# Editing a nanobody against a Dethiosulfovibrio rhodanese domain protein

Target, a rhodanese domain protein from Dethiosulfovibrio: MTAINTKEFCKLMKQEGTFIVDVREAEQYADAHIKNAFNIPSDEVIECSDDLPKEEKILVVCGDGETSKTIAEELKGKGFDASYLEGGIEKGWKAFKLPTAHSCAT

Starting nanobody, numbered sequentially along the chain: QVQLVESGGGLVQAGGSLRLSCAASRSIFSFLFIGWYRQAPGKQRELVADIMIDGDTKYADSVKGRFTIARDNAKNTAYLQMNSLKPEDTAVYYCNALLIDDDLPELWGQGTQVTVSS

The two are predicted to dock like this:
């Protein structure tokens, strides 16, 4: 079971040892994303999985949760501790009015 | 700085009732969730009840039907009504919340003792 709900996602992201990966296209990520998430589009994330922290819990997000479910399951098959946000950014984040960031250098 | 403020604990006879309150020290925030964990001597801290901003509630099986969580969103406050208390409910009850502000940590209260005598 790789699905986690909004409550558990938010608790995990406040803890040390988590890594949030947003698998949407760069334009969608730049427009609005979860703070501190790294963008690795879905067609790259499995091929580049050696760059993911093996010792951290990987939290995968996408727009509606479907692609991130698939990616999280594939990463688990490679030995990662991976989970995905149920409902994705739309239903699992924005529907709760949680804040988003955009790609701005600070 | 934001703190959780707990009240309502104490000593009560078995079968009695208590109501716990938990609120953020500043009412300008909305919570994503707020609720209670408890820890009895020699045991691990366990979830008692919580309520999400959308109204979804969860209860430990041991308290279902006896405890009720409710919230007042205008005050960022949750209430835990504890009825039909048993000696097994004796524990320190910790308020736990996450506010909608991703710069704030998950919050814990200092705990309030609930003691149920037989």
């Amino acid at each position: 079971m790789t699905a986690i709900n909004t409550k558990e996602f938010c608790k995990l992201m406040k803890q040390e040892g988590t890594f949030i990966v947003d698998v949407r296209e760069a334009e969608q990520y730049a427009d609005a994303h979860i703070k501190n998430a790294f963008n690795i589009p879905s067609d790259e994330v499995i091929e580049c999985s050696d760059d993911l922290p093996k010792e951290e819990k990987i939290l995968v997000v996408c727009g509606d949760g479907e692609t991130s479910k698939t990616i999280a399951e594939e990463l688990k098959g490679k030995g990662f501790d991976a989970s995905y946000l149920e409902g994705g950014i739309e239903k699992g984040w924005k529907a709760f009015k949680l804040p988003t960031a955009h790609s701005c250098a600070t | 700085q934001v703190q959780l403020v707990e009240s309502g604990g104490g000593l009560v006879q078995a079968g009695g009732s208590l109501r716990l309150s938990c609120a953020a020290s500043r009412s300008i925030f909305s919570f994503l969730f707020i609720g209670w964990y408890r820890q009895a001597p020699g045991k691990q801290r366990e979830l008692v009840a919580d309520i999400m901003i959308d109204g979804d509630t969860k209860y430990a099986d041991s308290v279902k039907g006896r405890f009720t969580i409710a919230r007042d969103n205008a005050k960022n406050t949750a209430y835990l009504q504890m009825n039909s208390l048993k000696p097994e409910d004796t524990a320190v009850y910790y308020c736990n919340a996450l506010l909608i502000d991703d710069d704030l940590p998950e919050l814990w209260g200092q705990g309030t003792q609930v003691t149920v005598s037989s």

All structures and binding outcomes here are computational predictions, and none comes from an assay.

## 1. D102A

D102A, in CDR3, is expected to reduce affinity. Alanine keeps the backbone hydrogen bond to target K14 but loses aspartate's packing against target P99. That contact, or a negative charge near the target's lysines, may be what is missed.

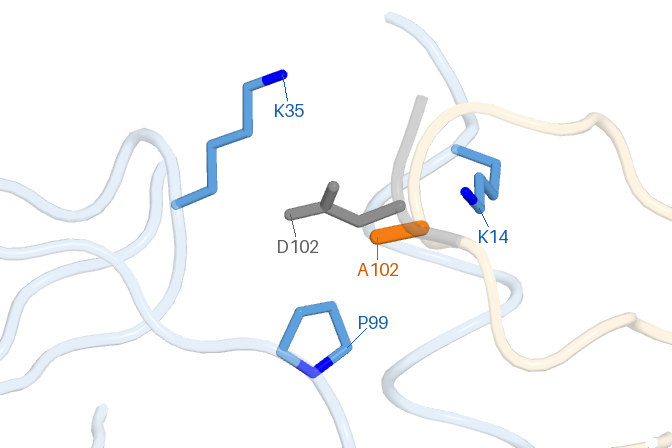
D102A beside target K14, K35 and P99, with the old side chain gray, the new one orange and target residues blue. The close-ups each come from a single predicted structure, whose polar contacts are dashed; the text counts only contacts that most of the models share.

## 2. D102F

Placing phenylalanine at the same position, D102F, is also expected to reduce affinity. The backbone bond remains and the ring reaches target C10, K14, W93, L98 and P99, while binder L32 loses target T6. The extra packing apparently does not make up for removing the acid or disturbing the fit elsewhere.

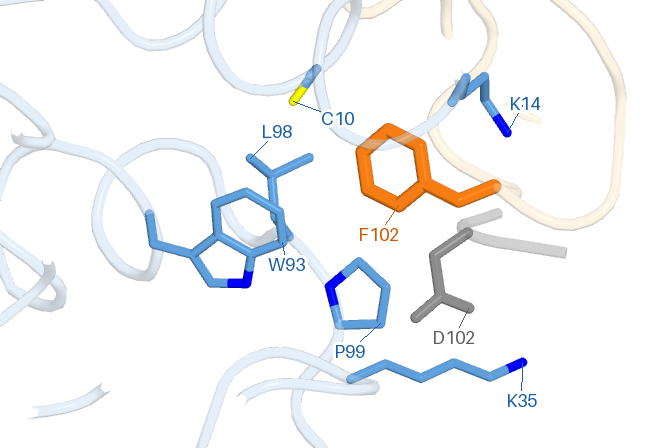
D102F among target C10, K14, K35, W93, L98 and P99.

## 3. L98P/L104V/E106V

The CDR3 edits L98P/L104V/E106V are expected to reduce affinity greatly. In the parent sequence, binder L98 rests against target C10 and K14, L104 makes a backbone hydrogen bond to K14, and E106 forms a salt bridge with target K11. The variant cannot be placed reliably. Proline may distort the loop's base and valine cannot pair with lysine, but neither effect is isolated.

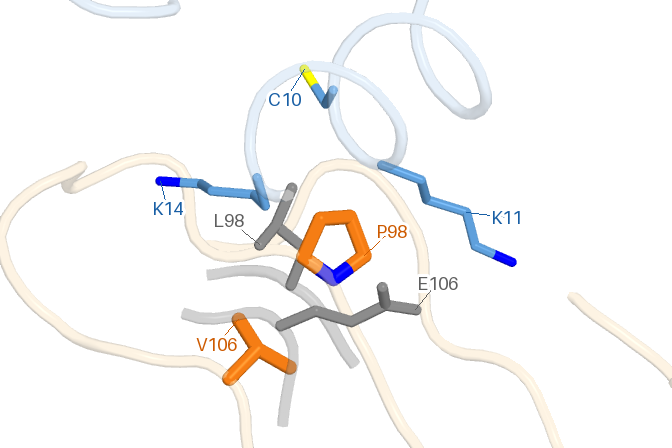
L98P and E106V laid onto the parent's pose, with target C10, K11 and K14.

## 4. K58L/D101E/D103T

Together, K58L/D101E/D103T are expected to reduce affinity. Beforehand, K58 in CDR2 has no stable partner, while in CDR3, D101 grazes target K14 and D103 forms a salt bridge with target K35. Threonine cannot keep that bridge, but the new binding geometry is uncertain and the cause remains open.

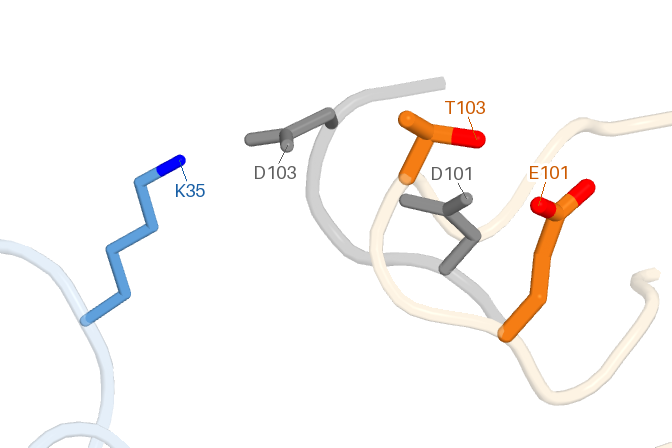
D103T and D101E with target K35.

## 5. F33Q

On its own, F33Q in CDR1 is expected to reduce affinity sharply. The original ring lies against target K7 and K11, two helical lysines whose long hydrocarbon stems offer a nonpolar surface. No dependable pose emerges with glutamine, which is probably too polar and flexible to cover those stems as well.

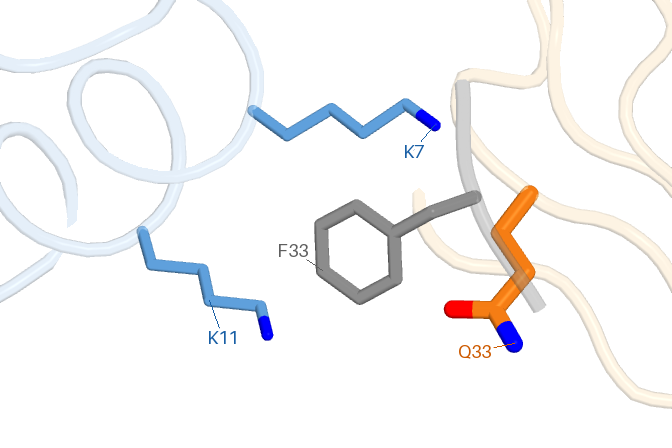
F33Q beside target K7 and K11.

## 6. M52E/D103Y/L104W

M52E/D103Y/L104W is expected to reduce affinity by a large margin. In CDR2, a charge replaces the methionine that contacts target K7 and F96. In CDR3, bulky rings replace the acid paired with target K35 and the leucine whose backbone bonds to target K14. With no trustworthy placement, the loss cannot be assigned to one edit.

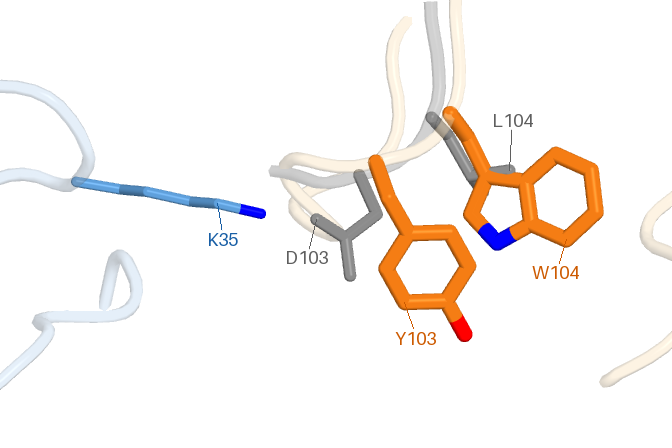
L104W and D103Y with target K35.

## 7. F33M/M52Y/D102G

Spanning all three CDRs, F33M/M52Y/D102G is expected to reduce affinity greatly. It removes the ring against target K7 and K11, enlarges the residue against K7 and F96, and strips away the side chain against P99. The resulting pose is unclear, although the single edits at binder positions 33 and 102 suggest that both are sensitive.

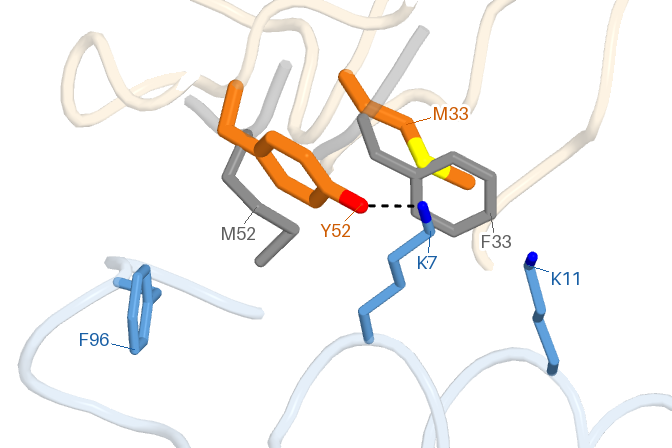
M52Y and F33M near target K7, K11 and F96.

## 8. I100L/L104F/E106D

The CDR3 combination I100L/L104F/E106D is expected to reduce affinity. In the parent sequence, I100 touches target L98, the L104 backbone bonds to target K14, and E106 pairs with target K11. Each edit preserves nonpolar or acidic character, so shape or reach may matter, but the modelled complex is too uncertain to tell.

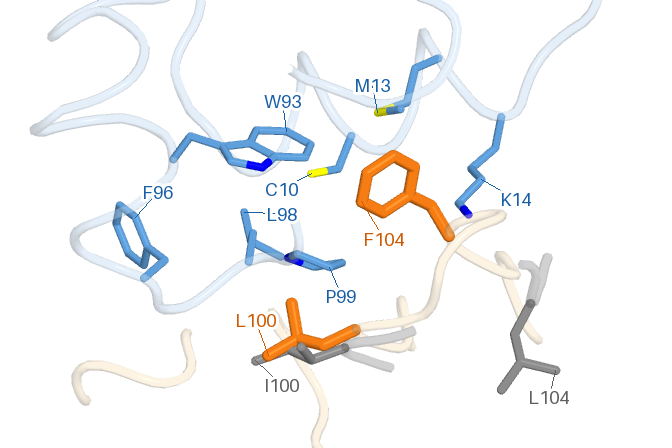
L104F and I100L laid onto the parent's pose, with target C10, M13, K14, W93, F96, L98 and P99.

## 9. D50G/M52V/E106M

D50G/M52V/E106M is expected to reduce affinity steeply. It removes the acids paired with target K7 (D50 in CDR2) and K11 (E106 in CDR3), and shortens the side chain lying against K7 and F96. A poorer charge match to the helix is plausible, though the variant has no well-defined pose to confirm it.

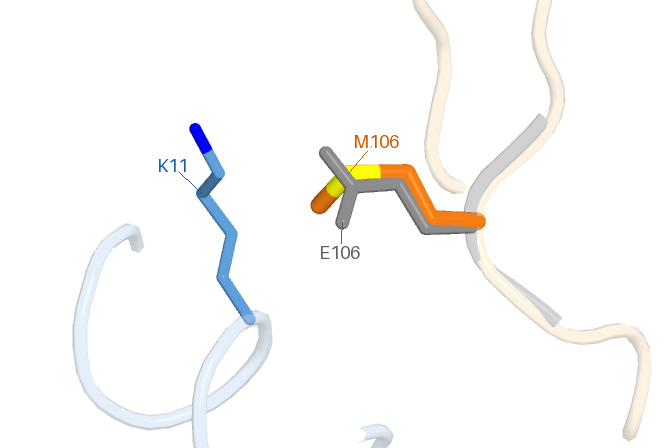
E106M laid onto the parent's pose, beside target K11.

## 10. D102Q/L104W/E106Y

Changing CDR3 by D102Q/L104W/E106Y is expected to reduce affinity. The loop gives up the acid against target P99 and the acid paired with target K11, and gains bulk where the L104 backbone bonds to target K14. The new contacts are unresolved, so lost charge and crowding both remain possible.

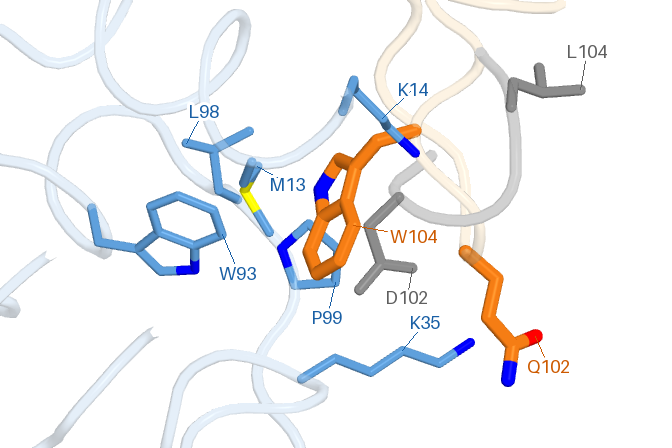
L104W and D102Q with target M13, K14, K35, W93, L98 and P99.

## 11. L98M

L98M, in the binder's CDR3, is expected to enhance affinity. Methionine contacts target C10 and K14 just as leucine does, but its neighbours change. Binder L104 gains packing against target C10 and W93, and a backbone hydrogen bond to K14 passes from binder D102 to D103. The unbranched side chain may let the loop settle onto this nonpolar patch. L98M joins the parent sequence.

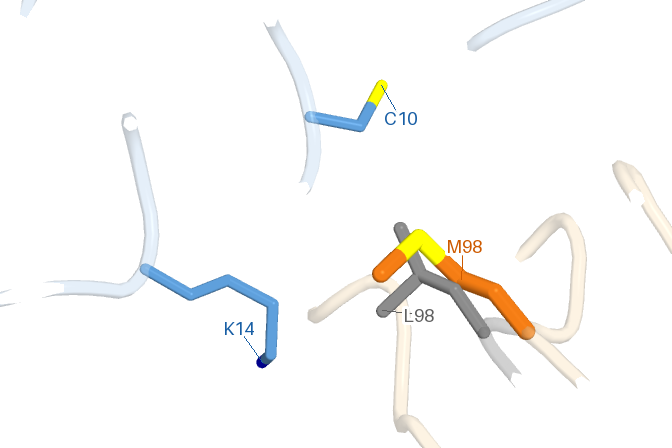
Binder L98M beside target C10 and K14.

## 12. I34M/M98L/D101G

Against the new parent sequence, I34M/M98L/D101G is expected to reduce affinity greatly. The restored leucine touches target C10 but no longer K14, and binder L32 loses target L98. Position 34 in CDR1 still has no stable contact, and position 101 still only brushes target P99. Undoing L98M probably contributes, though the other edits could alter the loops' shape or flexibility.

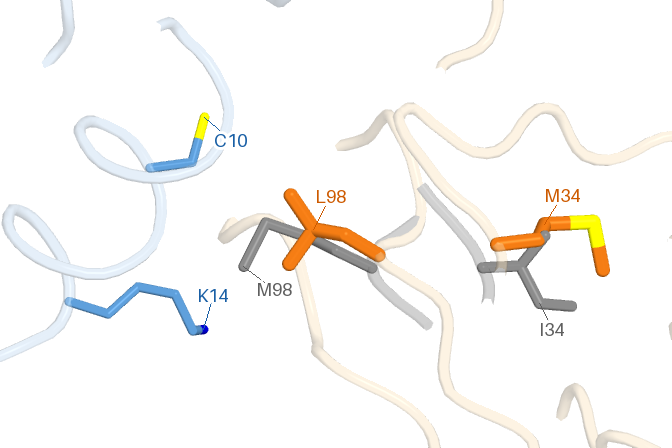
M98L and I34M with target C10 and K14.

## 13. I100E

The single CDR3 edit I100E is expected to reduce affinity severely. Isoleucine makes a nonpolar contact with target L98, and the glutamate variant cannot be positioned with confidence. A likely reason is the cost of taking a charged group out of water to set it against leucine.

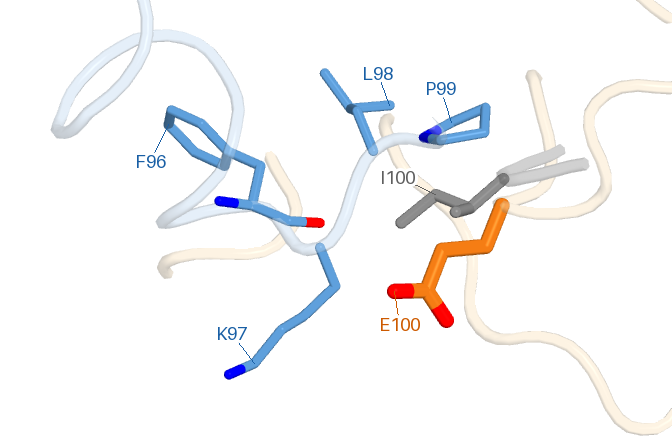
I100E laid onto the parent's pose, with target F96, K97, L98 and P99.

## 14. D103G

D103G in CDR3 is expected to leave affinity about the same. Glycine retains the backbone hydrogen bond to target K14, while the salt bridge to target K35 disappears, as does that between binder E106 and target K11. These bridges seem to add little here, perhaps because water competes for the charges. The parent sequence keeps D103.

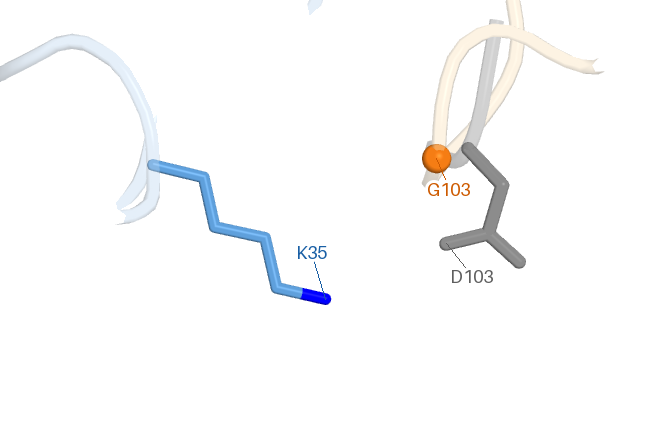
D103G beside target K35.

## 15. S30R/F31L/K58D

S30R/F31L/K58D is expected to enhance affinity. In CDR2, a lysine with no stable contact becomes an aspartate that forms a salt bridge with target K7, already the partner of binder D50. In CDR1, position 30 newly grazes target F96 and K97, while position 31 stays off the interface. Binder E106 loses its bridge to target K11. The charge reversal is an appealing explanation, but it is not tested alone. All three edits enter the parent sequence.

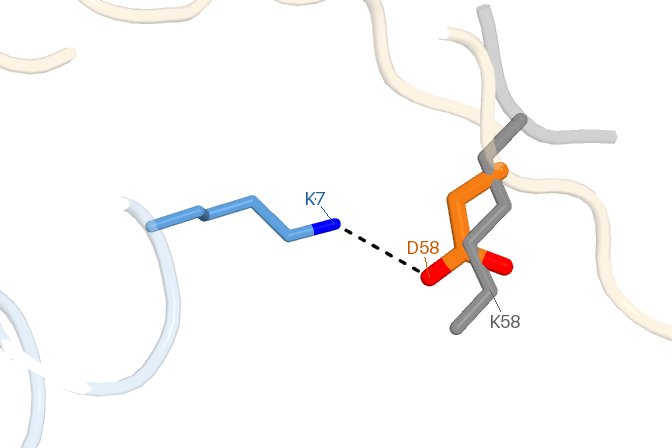
K58D beside target K7.

## 16. R30Y/M52A/P105E

The edits R30Y/M52A/P105E are expected to reduce affinity. Where methionine lies against target K7 and F96, alanine scarcely reaches K7. Positions 30 and 105 lose their faint contacts, binder L32 leaves target T6, and framework Y37 loses its hydrogen bond to target K11. Thinner CDR2 packing may loosen the wider interface, though the other edits could share responsibility.

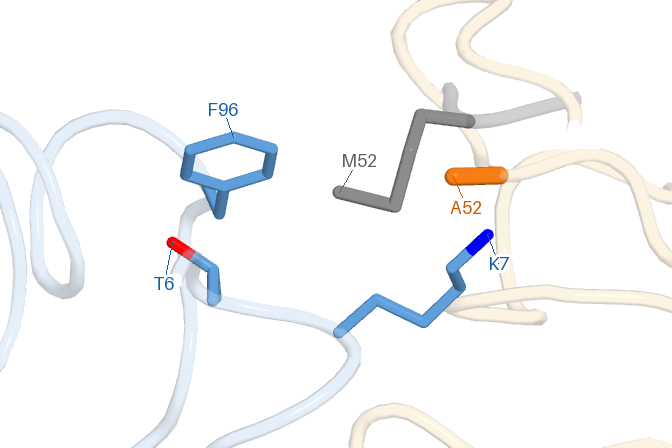
M52A with target T6, K7 and F96.

## 17. D102Y

D102Y is expected to reduce affinity greatly. Aspartate now only skims target P99, whereas tyrosine contacts target M13, W93 and P99 and makes a backbone bond to K14. In exchange, binder D103 loses its bond to K14, and binder L104 loses C10 and W93. These are the contacts gained with L98M, so the ring appears to displace a more favorable loop arrangement.

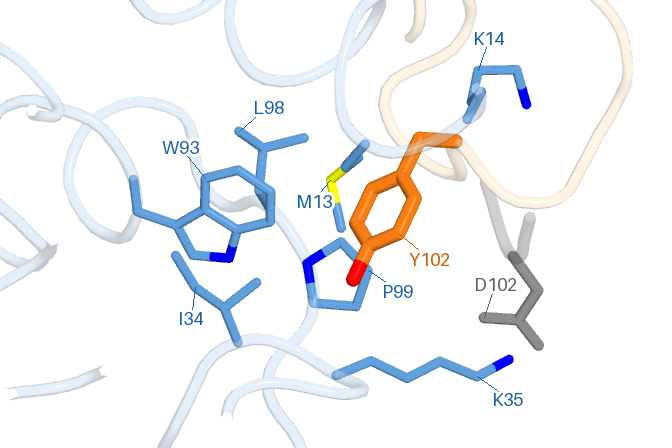
D102Y with the old binder laid onto the new pose, showing target M13, K14, I34, K35, W93, L98 and P99.

## 18. D101T/D103Y/L104I

In CDR3, D101T/D103Y/L104I is expected to reduce affinity. Position 101 still grazes target P99, and Y103 keeps its backbone bond to target K14 but lacks the bridge to K35. I104 adds packing against target L98 but loses its own bond to K14. Meanwhile, binder N96, M98 and E106 all gain interactions with target K11. This mixture of gains and losses does not clearly explain the result.

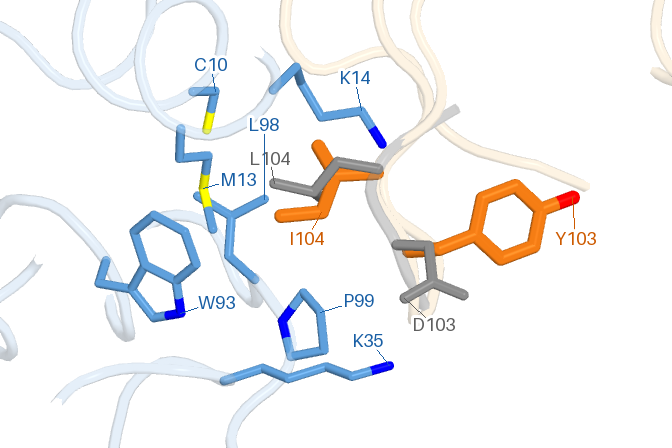
L104I and D103Y among target C10, M13, K14, K35, W93, L98 and P99.

## 19. F33Y/D54G/D58N

F33Y/D54G/D58N is expected to reduce affinity sharply. Tyrosine still covers target K7 and K11, but in CDR2, G54 retains little of aspartate's contact with target F96, and neutral N58 loses the bridge to K7. Binder R30 gains packing against target K97. Losing two acids facing a lysine-rich site may be costly, though the added hydroxyl at position 33 cannot be ruled out.

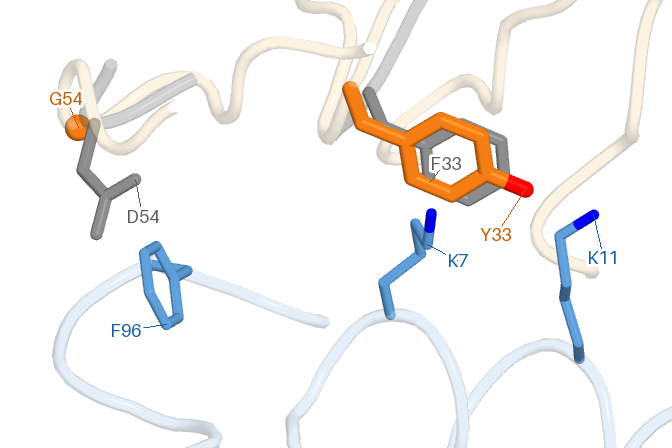
F33Y and D54G with target K7, K11 and F96.

## The resulting design

The best design overall carries S30R/F31L/K58D/L98M: QVQLVESGGGLVQAGGSLRLSCAASRSIFRLLFIGWYRQAPGKQRELVADIMIDGDTDYADSVKGRFTIARDNAKNTAYLQMNSLKPEDTAVYYCNAMLIDDDLPELWGQGTQVTVSS

These edits are expected to enhance affinity greatly over the starting nanobody, and the interface is modelled with moderate confidence.

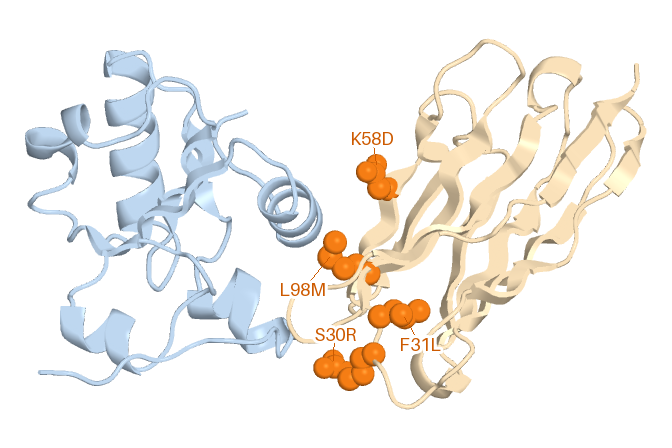
The whole final complex, with the target pale blue, the binder pale orange and side chains that differ from the start as orange spheres.

## What this target wants from a binder

The predictions favor a binder that meets both the stems and the charged tips of the target's helical lysines. Binder F33 supplies an aromatic face for target K7 and K11, Y37 hydrogen-bonds to K11, and the acids D50 and D58 pair with K7. Support for those acids comes only from combined edits.

Nonpolar side chains are favored over the neighbouring surface. Binder L32 covers target T6, C10, F96 and L98, while M52 and I53, along with D54, meet F96. In CDR3, the preferred arrangement has methionine at 98 against target C10 and K14, isoleucine at 100 against target L98, and leucine at 104 against target C10, W93 and P99. Backbone bonds from positions 103 and 104 hold target K14, whereas the salt bridges of D103 and E106 appear dispensable.

The predictions argue against glutamine at 33, an acid at 100, and replacing D102 with alanine or an aromatic ring. Every combination that replaces M52 also fares worse. Added contacts alone are a poor guide, since rings at 102 touch more of the target yet lower predicted affinity.